Student: The target is UPF0738 protein AMD01_00695, from Bacillaceae: MQKRIEVKKSHSDQDTVYLTSELFDGEITQASATGQMITDSDHVSFIYLVDINDQFTYVSLTKEVWPHLKEVLTHNKNVKLTINDTEIELPGVKEELSYLVENIEGNANYGDDMVNEVERVFLDKEEQ

The starting nanobody, numbered sequentially along its chain, is: QVQLVETGGGLVQPGGSLRLSCTASGFTFGGHIMNWVRQAPGKGLEWLSSIHRGGGVALYADSVKGRFTISRDNAKNTLYLQMNSLQPDDTAVYFCAKNRDLDINRGMDYWGQGTQVTVSS

Modelled complex:
Amino acid sequence: MQKRIEVKKSHSDQDTVYLTSELFDGEITQASATGQMITDSDHVSFIYLVDINDQFTYVSLTKEVWPHLKEVLTHNKNVKLTINDTEIELPGVKEELSYLVENIEGNANYGDDMVNEVERVFLDKEEQ
Amino acid sequence: QVQLVETGGGLVQPGGSLRLSCTASGFTFGGHIMNWVRQAPGKGLEWLSSIHRGGGVALYADSVKGRFTISRDNAKNTLYLQMNSLQPDDTAVYFCAKNRDLDINRGMDYWGQGTQVTVSS
């Protein structure tokens, strides 16, 4: 099974969104961002792939952090992730997230929960 | 009309190498996660490897990690599998497969016809 850690905590300033993951089980000897994102529709989350100790880890960006992820798209903010006191840059979030949101919009293959939440948060469809 | 056509199979001695190719048409190849799977005689399908749409992230089953390398050329709509250190247990029909969507929970929706790989002395 692919290792998975969740990100439920975030904050931002004018230039940067800061994400904090739950504790990674084990020692981190190296961590690097891949620049690649995918979705996990069953958990209503976006996945950023990070190489930790020469294995890819699914960093799950849960709904709690989506308002700050939207700021990446609307205000072109940088993204930093902290895992067990190790901080890394997450490049490519704006590009990857934009592509995923476009692919999910109106696409029943992702399931109602994922589609509805993506449209509500990223596409401002709450008022409809 | 999604089409996936595998080539490059054949007979090889133990320890040998083969490179499989899969040519894709009928969909935007560069927008999809692609996979290699195999089916040994009398066995079910075994997932071997996946590659994300940009080609920079690849995942492998433990049984092939370190011996097989997946790659893609999005300009040529072609998926590759470099297979090294082949053993008799690698004898199977090899298929390329397309994921339905960009989601870890969505399975493969199209396969090619397969190409036979036989590892025998």

Tutor: Every verdict on binding here, like every structure, comes from prediction rather than measurement.

Student: Binder D103, in CDR3, hydrogen-bonds to target T39 and S41 and also rests against target D40 and Y110. Tell me what D103Y does to affinity.

Tutor: It lowers predicted affinity, so the starting design remains our baseline, the best so far. The mutant cannot be placed reliably on the target. A bulky tyrosine probably cannot reproduce the short aspartate's hydrogen bonds.

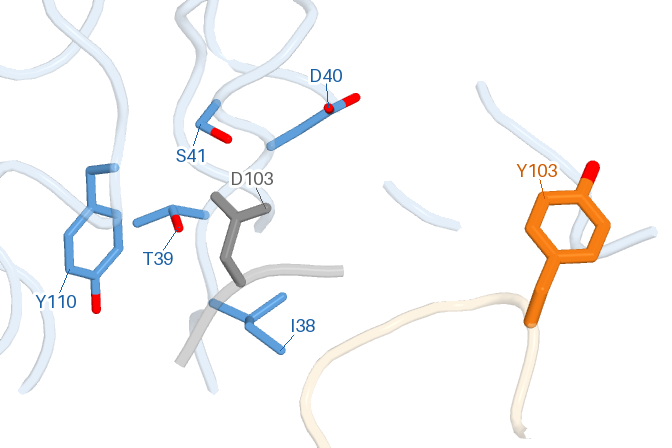
D103Y laid onto the baseline pose, with the old side chain gray, the new one orange, and target T39, D40, S41 and Y110 blue. These views use one predicted model apiece and draw its polar contacts as dashes; only those that persist from model to model count as bonds in the text.

Student: Binder D101, also in CDR3, lies against target Y110. True or false: D101V strengthens binding.

Tutor: False; predicted binding is essentially unchanged, and the baseline stays. Valine touches target N109 as well as Y110, but that brings no clear benefit in this design.

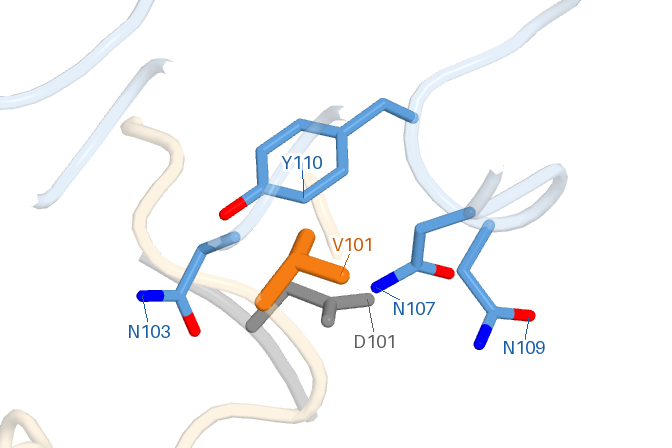
D101V beside target N103, N107, N109 and Y110.

Student: In CDR2, binder V57 nestles against target T34, Q36 and F56. Is the V57L mutant a stronger binder than the baseline?

Tutor: No, it is predicted to be weaker, with no dependable bound structure. Leucine is still hydrophobic but longer and differently branched, so shape may matter here.

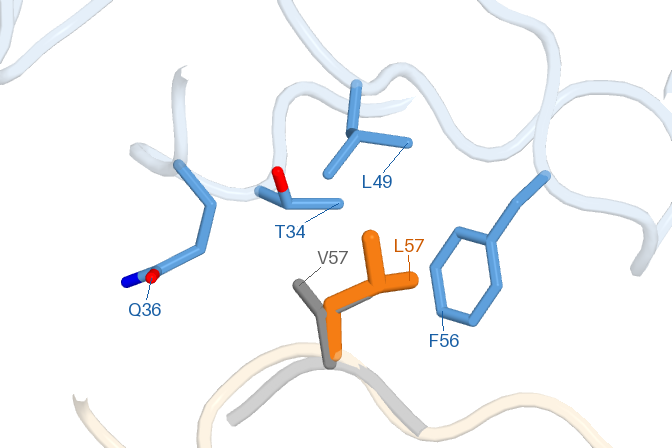
V57L laid onto the baseline pose, with target T34, Q36, L49 and F56.

Student: Evaluate the effect on affinity of V57S, at that same contact with target T34, Q36 and F56.

Tutor: Computed affinity decreases, and the mutant's placement is uncertain. Small, polar serine presumably gives up the nonpolar surface that valine offers the ring of target F56.

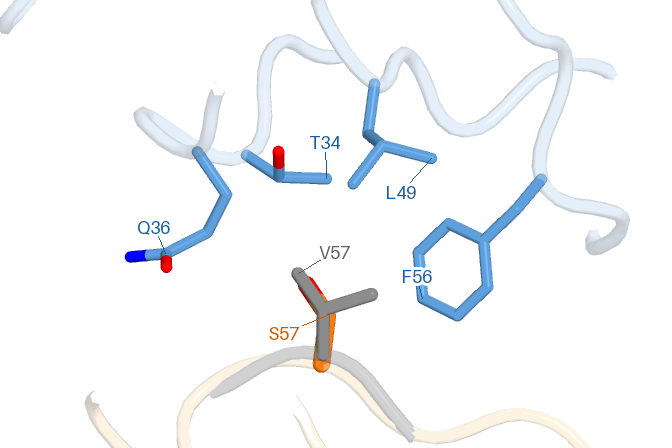
V57S laid onto the baseline pose, with target T34, Q36, L49 and F56.

Student: Binder L102, in CDR3, hydrogen-bonds through its backbone to target T39 and Y110, and leans on the target's helical Y99 and L100. What does L102V do to affinity?

Tutor: Lowers it, by prediction. No trustworthy pose emerges, but valine may be too short to reach the helix while the backbone holds its bonds.

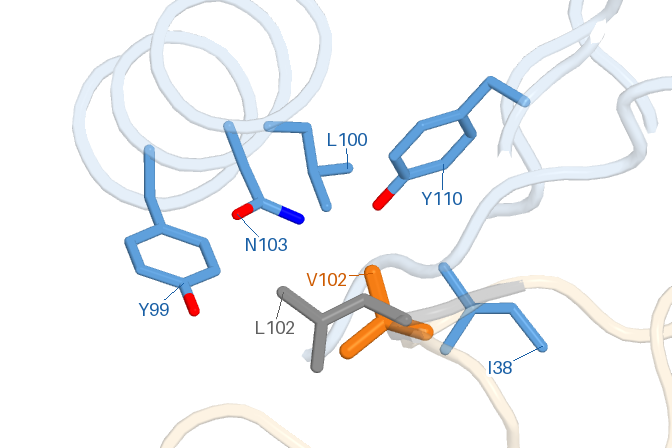
L102V among target I38, Y99, L100, N103 and Y110.

Student: Binder N105, in CDR3, hydrogen-bonds to target D40 and touches target D42. True or false: N105R strengthens binding.

Tutor: False; modelled binding gets weaker, and the new contacts are uncertain. A positive charge beside two aspartates looks attractive, but the long arginine may not fit.

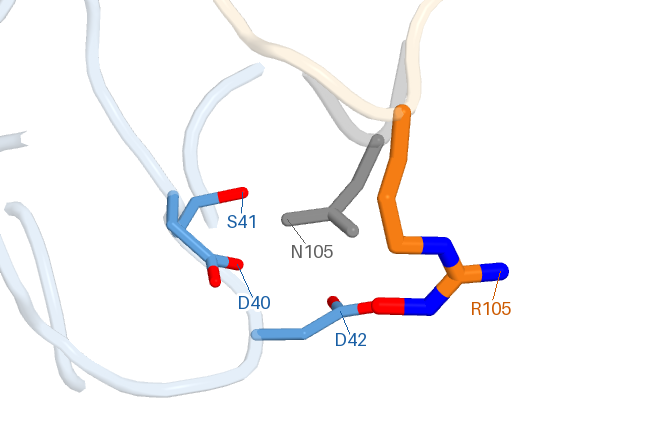
N105R near target D40, S41 and D42.

Student: N105K puts lysine in place of that asparagine beside target D40 and D42. Is this mutant stronger than the baseline?

Tutor: No, weaker in the prediction, again without a settled pose. Both long, positive side chains do worse, suggesting that complementary charge is not enough at this position.

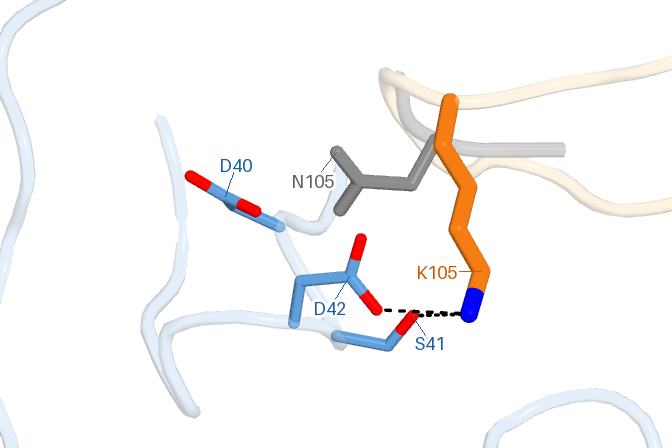
N105K near target D40, S41 and D42.

Student: Evaluate L102I, which replaces the binder leucine lying against target Y99 and L100 with its isomer.

Tutor: Predicted affinity decreases, and no reliable contacts can be read. Size is unchanged, so shape is the likelier cause. Isoleucine, like valine, branches next to the backbone, which might disturb the backbone pairing with target T39.

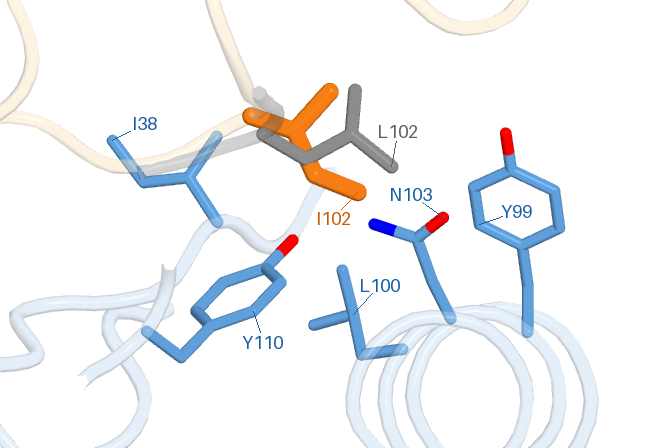
L102I among target I38, Y99, L100, N103 and Y110.

Student: Tell me what L102F does to affinity, at the same spot against target Y99 and L100.

Tutor: It is predicted to lower it, leaving the binding geometry unclear. The ring may be too broad. With three hydrophobic replacements doing worse, the site seems to prefer leucine's particular shape.

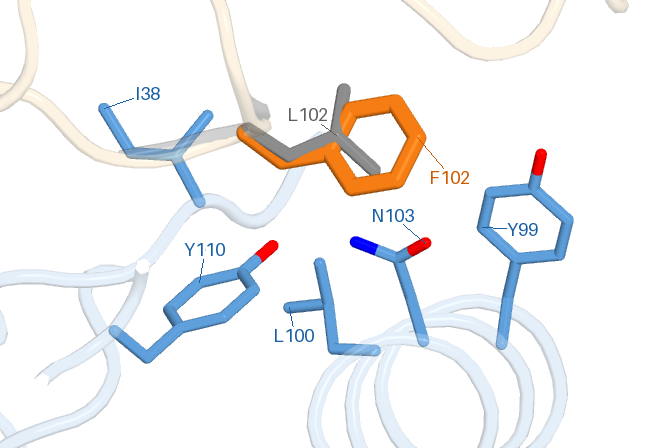
L102F among target I38, Y99, L100, N103 and Y110.

Student: Binder R53, in CDR2, forms a salt bridge with target E96 and lies against target Y99. True or false: R53K strengthens binding.

Tutor: False; computed binding weakens, and the mutant has no convincing placement. Lysine keeps the charge, so arginine's reach and flat guanidinium group probably help it engage both residues.

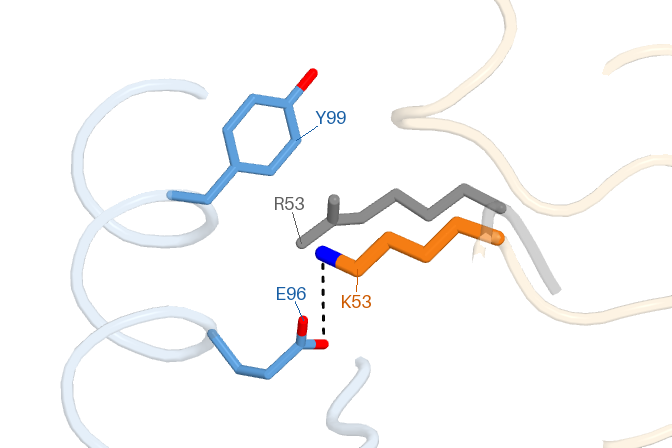
R53K with target E96 and Y99.

Student: Next door, binder H52 contacts I38 and L49 on the target's strands. Is the H52L mutant a stronger binder than the baseline?

Tutor: Yes, it is predicted to be stronger, and it becomes the baseline. Leucine keeps target I38 and trades target L49 for Q36, while binder L59 gains a contact with target Q2. A nonpolar side chain plausibly suits the hydrophobic I38 better than polar histidine does.

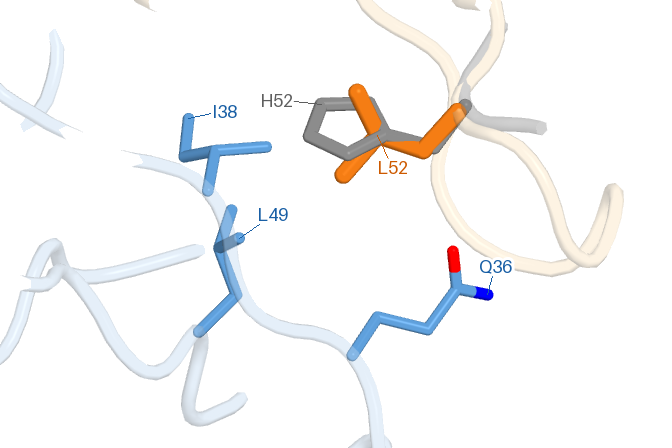
H52L with target Q36, I38 and L49.

Student: With H52L carried forward, evaluate V57G, which removes the binder side chain facing target T34, Q36 and F56.

Tutor: Predicted affinity decreases sharply, with no credible pose. Glycine likely sacrifices the packing and loosens the loop. Alongside leucine and serine, it points to a need for a compact hydrophobic side chain.

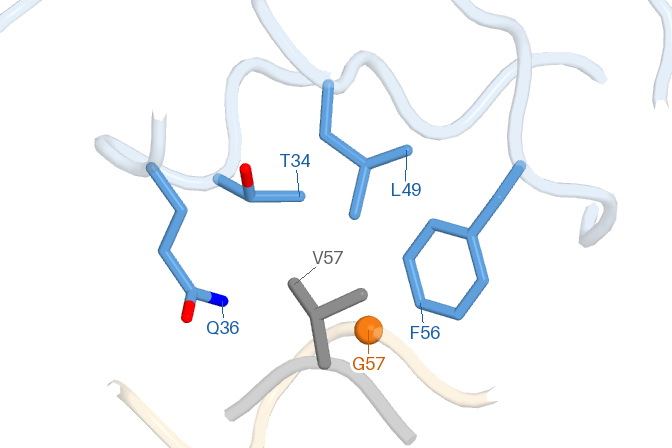
V57G with target T34, Q36, L49 and F56.

Student: Binder G56, in CDR2, only grazes target Q36 and F56. What does G56V do to affinity?

Tutor: It leaves predicted affinity about the same, so glycine stays. Valine brushes target T34, Q36 and F56, apparently too lightly to matter.

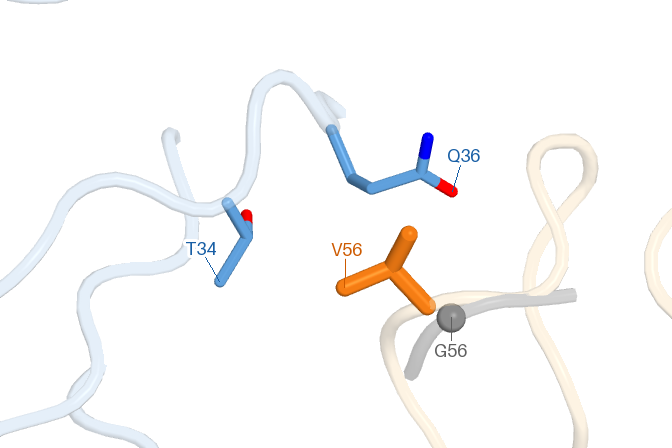
G56V beside target T34 and Q36.

Student: Binder L59, in CDR2, rests against target Q2. True or false: L59D strengthens binding.

Tutor: False; binding is expected to weaken. Aspartate makes a hydrogen bond to target Q2, but that may not repay the loss of leucine's packing and the cost of drawing a charge away from water.

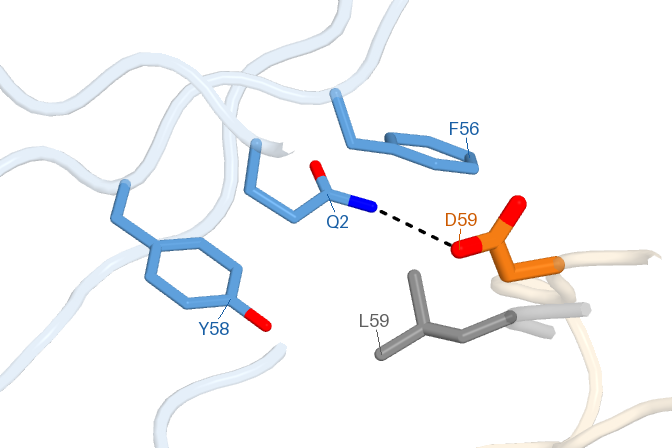
L59D with target Q2, F56 and Y58.

Student: Binder D101 still lies against target Y110. Is the D101Y mutant stronger than the baseline?

Tutor: No, it is modelled as weaker. Tyrosine touches both target N109 and Y110, so the contacts alone do not explain the loss. Its bulk may be awkward there.

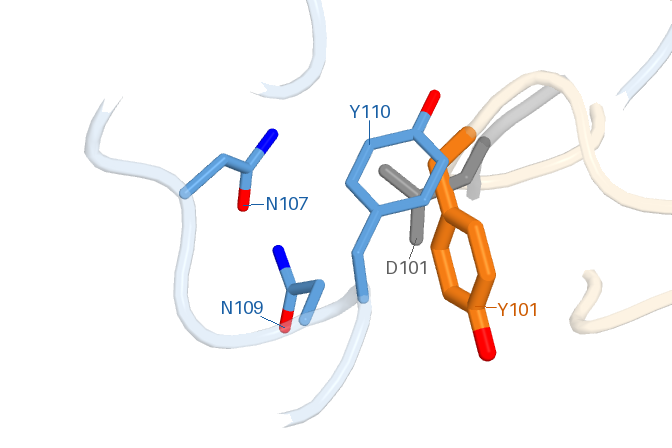
D101Y beside target N107, N109 and Y110.

Student: Evaluate D101V, replacing that aspartate against target Y110, now on the baseline carrying H52L.

Tutor: Predicted affinity increases greatly, and the substitution is kept. Valine sits against target N109 and Y110. Meanwhile, binder N105 loses its contacts with target D40 and D42, and binder R106 loses its hydrogen bond to the backbone of target N109. A compact nonpolar group may suit the Y110 ring, but valine touches the same residues without benefit when binder position 52 is histidine. The gain thus appears to depend on H52L, for reasons the contacts do not reveal.

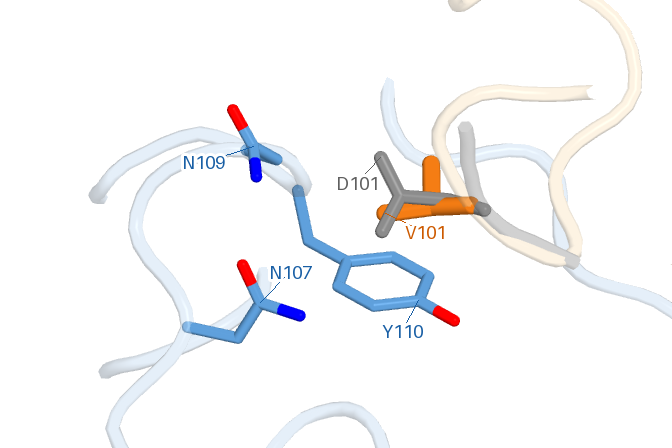
D101V beside target N107, N109 and Y110.

Student: Which design is best overall?

Tutor: The one carrying H52L and D101V, which has a confidently modelled interface and is predicted to bind far better than the start: QVQLVETGGGLVQPGGSLRLSCTASGFTFGGHIMNWVRQAPGKGLEWLSSILRGGGVALYADSVKGRFTISRDNAKNTLYLQMNSLQPDDTAVYFCAKNRVLDINRGMDYWGQGTQVTVSS

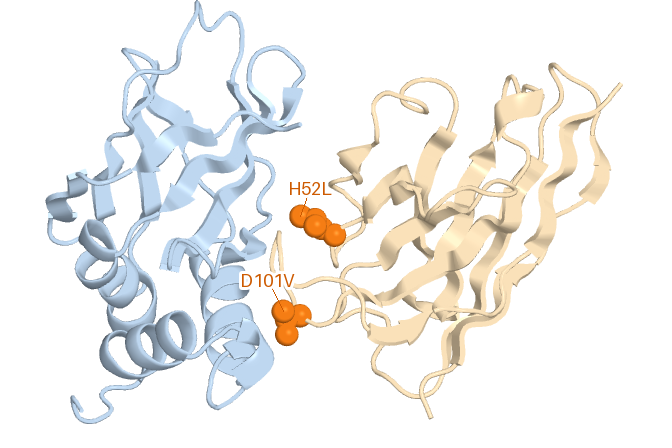
The whole final complex, with the target pale blue, the binder pale orange, and the H52L and D101V side chains as orange spheres.

Student: What does this target want from a binder?

Tutor: The predictions favor closely fitting hydrophobic side chains around a set of specific polar contacts. In the binder's CDR2, that means leucine at 52 against target Q36 and I38, valine at 57 against target T34, Q36 and F56, and leucine at 59 against target Q2 and F56. Arginine at 53 supplies the salt bridge to target E96.

In CDR3, they favor valine at 101 against target N109 and Y110, provided binder L52 is present, and leucine at 102 against target Y99, L100 and N103. Binder L102 and I104 pair their backbones with target T39, and binder D103 hydrogen-bonds to target T39 and S41. Binder I104 also contacts target I38, D40 and Y58, and binder R106 forms a salt bridge with target D42, though no mutant tests either position.

The predictions argue against tyrosine at binder 101 or 103, long positive side chains at 105, aspartate at 59, and shrinking or lengthening the valine at 57. Even conservative substitutions such as R53K and L102I lower predicted affinity, so a side chain seems to need the right shape as well as the right chemistry.